A walk-through of minibinder variants against the walleye dermal sarcoma virus integrase domain

The target is the integrase catalytic domain of the Gag-Pol polyprotein from walleye dermal sarcoma virus; integrase is the enzyme that inserts the viral DNA into the host's genome. The binder is an 86-residue minibinder.

Target sequence: LPSRPFAHLQIDFVQMCVKKPMYALVIIDVFSKWPEIIPCNKEDAKTVCDILMKDIIPRWGLPDQIDSDQGTHFTAKISQELTHSIGVAWKLHCPGHPRSSGIVERTNRTLKSKIIKAQEQLQLSKWTEVLPYVLLEMRATPKKHGLSPHEIVMGRP
Starting binder sequence: MLTEKQIRYLQRLIKLLRRMVSAPIRNPNRALSQLEHLEVVINDMADFVEEDPNPSDEAKEILKSLKEIYDAIEKKREEALEILRQ

Predicted complex (target, then binder):
Amino acid sequence: LPSRPFAHLQIDFVQMCVKKPMYALVIIDVFSKWPEIIPCNKEDAKTVCDILMKDIIPRWGLPDQIDSDQGTHFTAKISQELTHSIGVAWKLHCPGHPRSSGIVERTNRTLKSKIIKAQEQLQLSKWTEVLPYVLLEMRATPKKHGLSPHEIVMGRP
Amino acid sequence: MLTEKQIRYLQRLIKLLRRMVSAPIRNPNRALSQLEHLEVVINDMADFVEEDPNPSDEAKEILKSLKEIYDAIEKKREEALEILRQ
């Protein structure tokens, strides 16, 4: 891949439970497969923008592209909200119909499985209580090519 | 008192933490950001274990391991800062 870590993100919402917080916003760096998973209660563009401004951009910088399966109107709202919030000229590409990569879908399946297992093993009833440990595991687990997301993110200039 | 399952899960996390902290630094700013996150996880793990009023020897070893990893994080942080000063 020619791009740097955190230049290209895929996002999706996953319903985690019926009690608050009900959803997780799943954000995946396409380059490294590094996951960011943030509890939330709404599945709207404002929630995506608030999370990106608070948790992602300060840590990893401004992305060049964000993919979402939720359609053109949703990604246009994300782009509009982010551009206005940043207050600086910044070009963000938000395609409405990204090619199917499967990265975020596989991440969602892994997240749910690891949450259930961690909750059972640690005997913790709230999924958010195990989320830091599940994220640690996902970031540290080598992919089929032998490197973990952590090793890619920390090991690249 | 922590159960055997809880102890084994925490021990697995400790193995992961040791591997993550030992990874070489090529981007010091990303390394500093990640080390800060690992410290939060370590503090959360320590809090979880310290809620047990009657810790087993294994739980005490977990706390010792967390302190060792914390010390390694501090050492790695200084390494990253030195790279930035160059």

The site on the target is built mostly from helices. One stretch runs from A118 to L122, another from P132 to A140, and a third from H150 to M154. Loop residues P5 and F6 lie at one edge and G155, R156 and P157 at another, with R59, W60 and W34 nearby. The surface is mixed: greasy side chains such as L122, L136, V153 and M154 sit among charged ones such as E137, R59 and R156. The binder meets it with two helices, called helix 1 and helix 2 here, and the loop that joins them. Every structure and every effect on binding described below was computed; none was measured. Each variant is compared with the running best, which at first is the starting design.

R19E + D44N yields a binder that, compared to the running best, is predicted to grip the target more firmly. R19, on helix 1, only grazes the target's A140 and P142, and E19 has no lasting contact at all. D44, on helix 2, lightly touches P132 and Y133, and N44 does the same. The shifts elsewhere are mixed: Y9 now reaches E137, and H37 and V41 reach P132, while K5 loses its salt bridge with E120. The contacts at the two swapped positions don't explain the gain. Both swaps are carried forward.

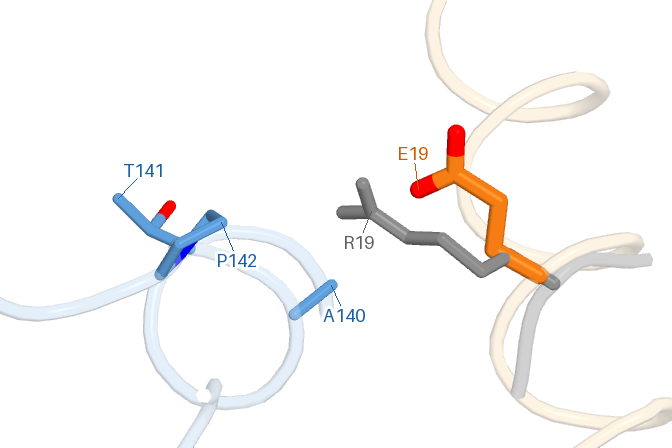
R19E on the binder, with the old side chain in gray, the new one in orange and the target's A140, T141 and P142 in blue. The close-ups each come from a single predicted structure, whose polar contacts are dashed; the discussion ignores those that don't recur across predictions.

Introducing Y9S + L13R + M20A + R26K into the binder is predicted to lower its affinity for the target by a large margin. In the running best, three of these residues line helix 1: Y9 lies against Q121, L122 and E137 and hydrogen-bonds to E137, L13 sits on Y133 and L136, and M20 covers L136, A140 and H150. R26, in the loop, pairs backbone to backbone with M154. The model can't place the variant reliably, so there are no new contacts to read. A likely reason is that three large side chains give way to small or charged ones on a partly greasy surface, though the swaps can't be separated. None is kept.

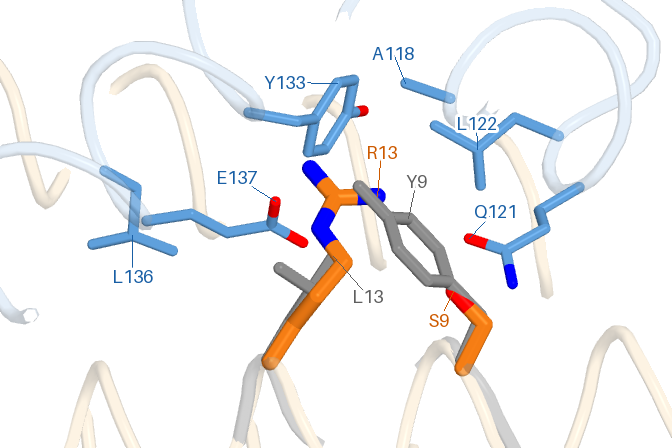
Y9S and L13R, with the variant laid onto the earlier design's pose, beside the target's A118, Q121, L122, Y133, L136 and E137.

Flagging Y9H + M20L + P24D + S33L — probably much looser than the running best. Y9 and M20 hold the helix 1 contacts just described. P24, in the loop, only skims M154 and G155, and S33, on helix 2, rests on R59 and hydrogen-bonds to it. Again the variant has no dependable pose, so its new contacts are unknown. One plausible cost is at S33, since leucine's side chain can't form a hydrogen bond, but any of the four swaps could be to blame. The running best stays as it was.

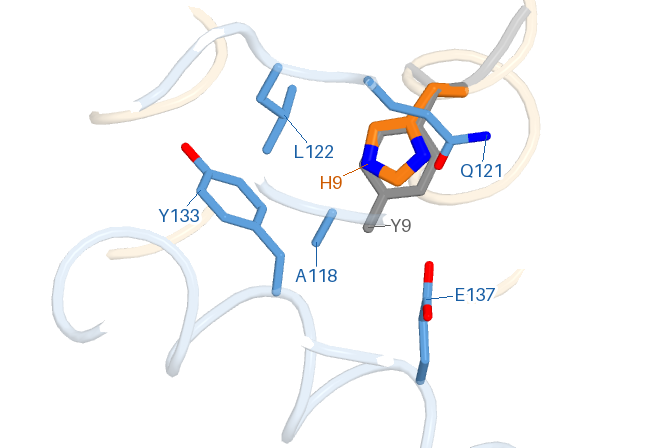
Y9H, with the variant laid onto the earlier design's pose, beside the target's A118, Q121, L122, Y133 and E137.

As for R12K + A23Y + R30Y, the binder ends up binding better, according to the prediction. On helix 1, R12 only brushes Q121 in the running best, whereas K12 forms a salt bridge with E137. In the loop, A23 hardly meets H150, while Y23 lies against H150 and E151 and hydrogen-bonds to E151. On helix 2, Y30 keeps R30's contacts with P5, W60 and V153 and adds F6. The larger aromatic side chain at 23 probably helps by covering more of the target, but the three swaps arrive together and share the credit. All three join the running best.

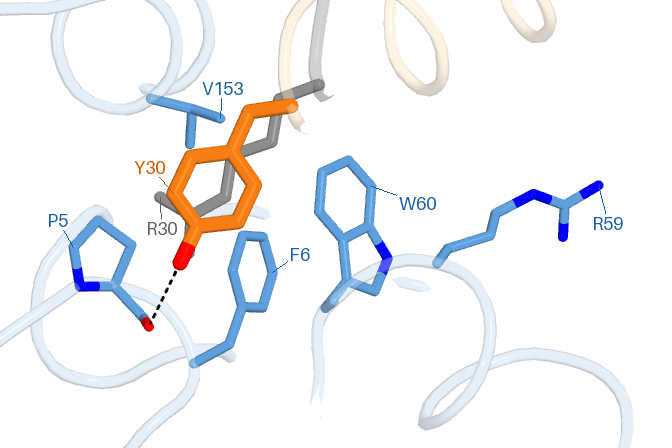
R30Y on helix 2, beside the target's P5, F6, R59, W60 and V153.

The binder with Q6F + R26Q + F48L should bind the target about as avidly as the running best. Q6, on helix 1, touches L122 and its side chain hydrogen-bonds to that residue's backbone; F6 keeps the touch but loses the bond. In the loop, Q26 gives up the backbone pairing with M154 yet still rests on M154 and G155. On helix 2, L48 holds F48's place against L122 and L124 and also reaches Y133. Greasy contact kept at 6 and 48 may offset the lost hydrogen bonds. With no predicted gain, the swaps are set aside.

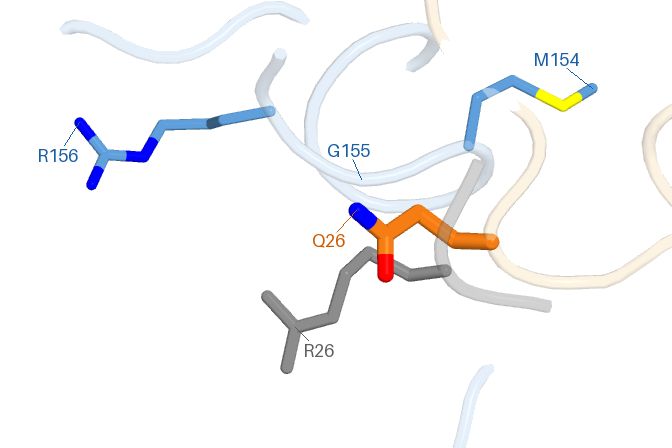
R26Q in the binder's loop, beside the target's M154, G155 and R156.

K5I + L16A yields a binder that, compared to the running best, is predicted to grip the target far less firmly. Both positions are on helix 1. K5 sits against Q121, and so does I5. L16 nestles against L136, E137 and A140, whereas A16 only grazes L136 and A140 and loses E137. Alanine is probably too small to fill the space leucine held, which makes L16A the likelier culprit, although no variant tests it alone. Neither swap is kept.

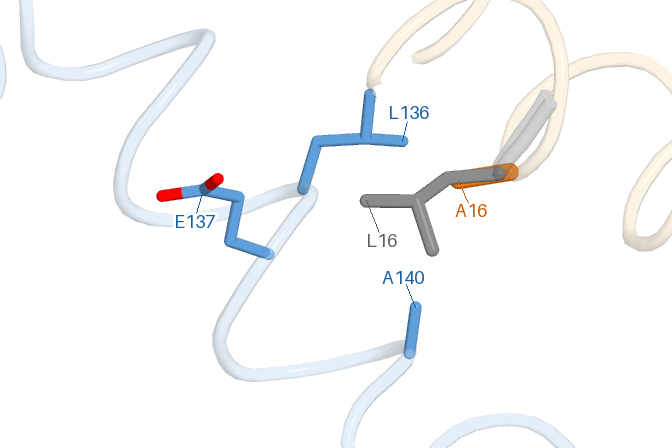
L16A on helix 1, beside the target's L136, E137 and A140.

Introducing Y9F + F48W into the binder is predicted to lower its affinity for the target sharply. F9 still lies against A118, Q121, L122 and Y133, but the contact and hydrogen bond with E137 are gone. On helix 2, W48 keeps L122 and loses L124. Phenylalanine lacks tyrosine's hydroxyl, so the missing bond to E137 is a reasonable suspect, with the bulkier W48 as another. The running best keeps Y9 and F48.

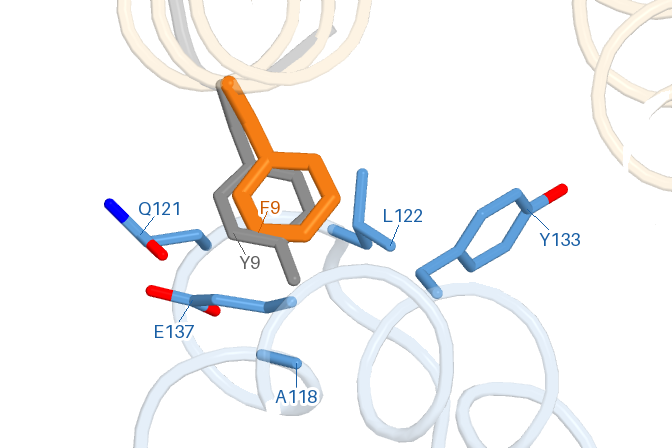
Y9F on helix 1, beside the target's A118, Q121, L122, Y133 and E137.

Flagging L17M + N44E — probably indistinguishable from the running best. M17, on helix 1, sits on L136 just as L17 does. On helix 2, residue 44 hydrogen-bonds to Y133 through its own backbone, and E44 keeps that bond while also touching P132. Leucine and methionine are both greasy and similar in size, which fits the lack of change at 17. The swaps are not carried forward.

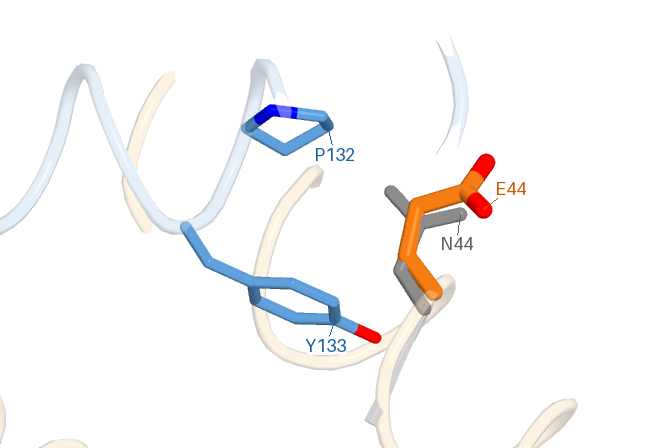
N44E on helix 2, beside the target's P132 and Y133.

As for Q6R + E36S, the binder ends up binding far worse, according to the prediction. R6 actually gains contacts: it keeps L122 and adds Q123, with hydrogen bonds to both. On helix 2, E36 forms a salt bridge with the target's R59, and S36 has no lasting contact. Y9 also loses A118 and Y133. Serine has no charge to pair with R59, which may account for part of the loss, but the two swaps are not separated. Q6 and E36 remain in the running best.

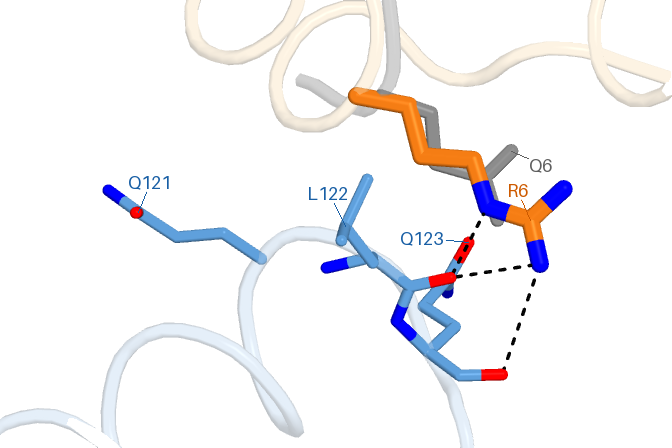
Q6R on helix 1, beside the target's Q121, L122 and Q123.

The binder with K5L + R26Q + Y30L should bind the target less avidly than the running best. L5 touches Q121 more lightly than K5 does. Q26 loses the backbone pairing with M154 but stays on G155. Y30 lies against P5, F6, W60 and V153, and its side chain hydrogen-bonds to the backbone of P5; L30 keeps only W60 from that set and turns to R59 and M154. Leucine offers neither an aromatic ring nor a hydroxyl, so Y30L is a fair suspect, though not a proven one. All three swaps are dropped.

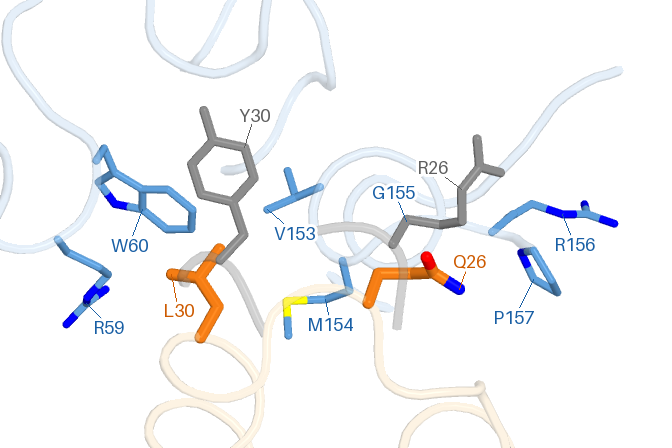
Y30L and R26Q, beside the target's R59, W60, V153, M154, G155, R156 and P157.

Q6E + M20Q + A31L + H37D yields a binder that, compared to the running best, is predicted to grip the target far less firmly. E6 loses its hold on L122. Q20 hydrogen-bonds to H150 and still meets L136, but gives up R139 and A140. On helix 2, L31 touches M154 more weakly than A31 does, and D37 trades H37's contacts with W34 and R59 for a salt bridge with R139. The whole binder also shifts on the target. Putting polar glutamine where greasy methionine sat may contribute, but with four swaps and a moved pose, no single cause stands out. The running best is unchanged.

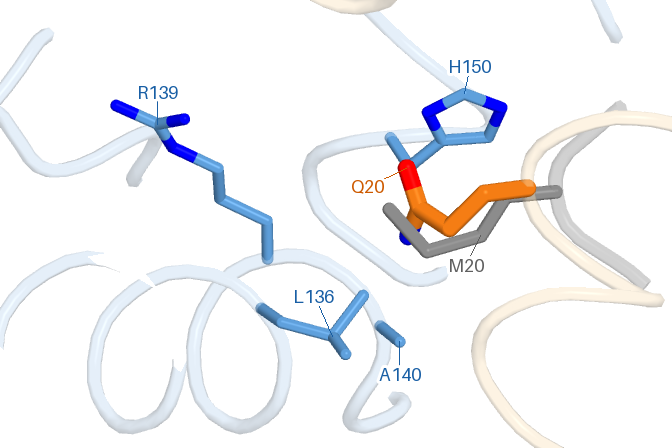
M20Q on helix 1, beside the target's L136, R139, A140 and H150.

Introducing L16I + R26Y + S33T + N44G into the binder is predicted to raise its affinity for the target. I16 keeps L16's contacts with L136, E137 and A140. In the loop, Y26 stays on G155 and adds R156, including a hydrogen bond, in place of the backbone pairing with M154. T33 still rests on R59 and W60 but loses a hydrogen bond, and G44 keeps the backbone bond to Y133. Nearby, Y23 and Y30 now reach M154. The broad aromatic side chain at 26 is a plausible source of the gain, but the swaps come as a set. All four are carried forward.

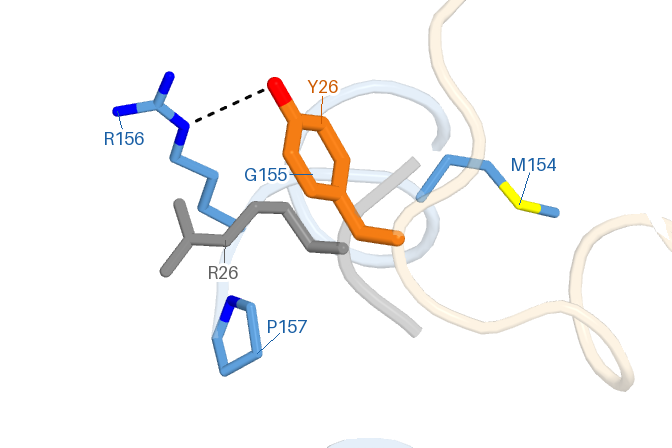
R26Y in the binder's loop, beside the target's M154, G155, R156 and P157.

Flagging I16V + Y26M + G44V — probably far looser than the running best. V16 keeps L136 but loses E137 and A140. M26 regains the backbone pairing with M154 and gives up R156. V44 touches Y133 but no longer makes the backbone hydrogen bond that G44 does. Valine is smaller than isoleucine, which may be why it falls short at 16; the other two swaps could matter as well. I16, Y26 and G44 stay.

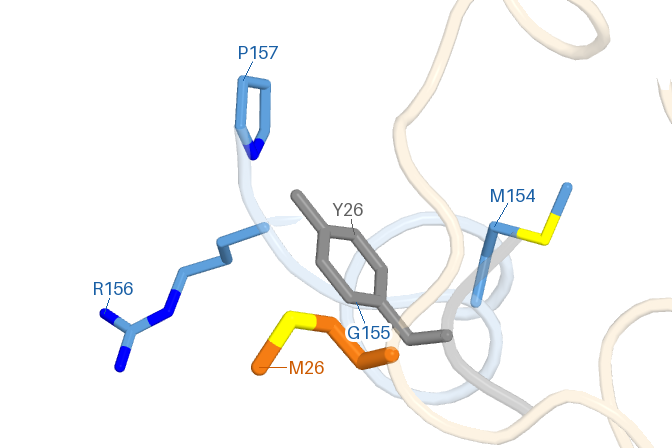
Y26M in the binder's loop, beside the target's M154, G155, R156 and P157.

As for I16Y + Y26E + L38I, the binder ends up binding worse, according to the prediction. Y16 holds the same three target residues as I16. E26 only skims M154 and G155 and loses R156. On helix 2, L38 makes slight contact with L136, and I38 makes none that lasts. Glutamate is smaller than tyrosine and has no ring to lay on the loop, so Y26E may be the main cost, without being isolated. None of the swaps is kept.

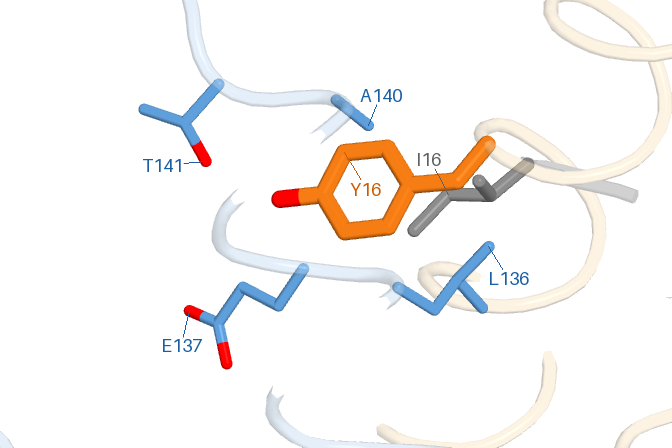
I16Y on helix 1, beside the target's L136, E137, A140 and T141.

The binder with K12R + Y26R + H37F should bind the target about as avidly as the running best. R12 makes the same salt bridge with E137 as K12, as expected of two positively charged side chains. R26 loses R156 but stays on G155 and adds P157. F37 keeps H37's contact with L135 and adds P132 and L136. The running best stays as it was.

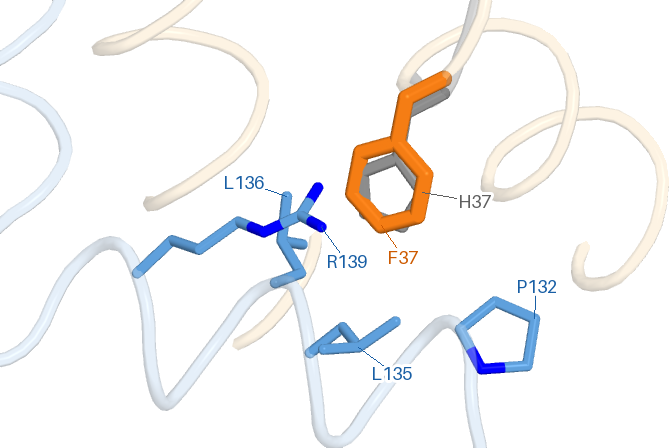
H37F on helix 2, beside the target's P132, L135, L136 and R139.

The overall best is therefore the design that took in L16I + R26Y + S33T + N44G. It also carries R19E, R12K, A23Y and R30Y from earlier, and it is predicted to bind far better than the starting design.

Final binder sequence: MLTEKQIRYLQKLIKILREMVSYPIYNPNYALTQLEHLEVVINGMADFVEEDPNPSDEAKEILKSLKEIYDAIEKKREEALEILRQ

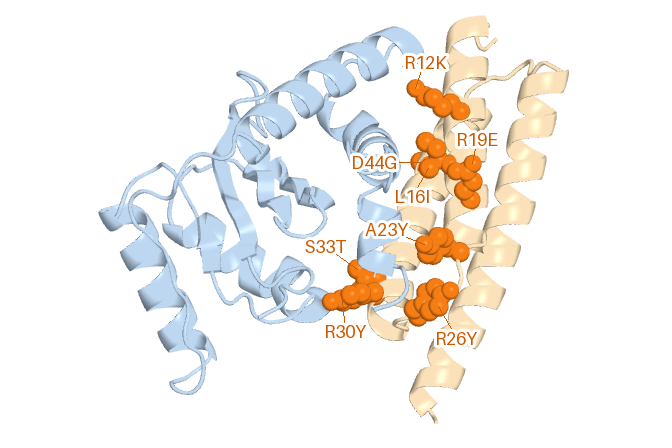
The whole final complex, with the target in pale blue, the binder in pale orange and the side chains that differ from the start as orange spheres.

What does this target want from a binder? The predictions favor a helix 1 with a mostly greasy face. Y9 suits the patch around L122 and Y133 and can also bond to E137; serine, histidine and phenylalanine there all appear in much weaker variants. L13 covers Y133 and L136, and arginine in its place appears in another. Position 16 favors leucine or isoleucine against L136, E137 and A140, while alanine, valine and tyrosine all come with losses. M20 is best left alone, since alanine, leucine and glutamine each accompany a large drop. Position 12 wants a positive charge facing E137, from lysine or arginine. At position 6, glutamine works and phenylalanine is tolerated, but arginine and glutamate belong to much weaker variants.

In the loop, tyrosine at 23 and 26 came in with predicted gains. Position 26 is forgiving, as arginine does about as well, but glutamate and methionine are poor bets.

On helix 2, the predictions favor tyrosine at 30 near W60 and V153, a small hydroxyl-bearing side chain at 33, and glutamate at 36 to pair with R59. Position 37 accepts histidine or phenylalanine, position 44 tolerates several side chains but perhaps not valine, and position 48 accepts phenylalanine or leucine. In short, avoid shrinking the greasy contacts, putting charge among them, or discarding the charge pairs with E137 and R59. Since nearly every swap was tried in company, these are leanings for each position, not settled rules.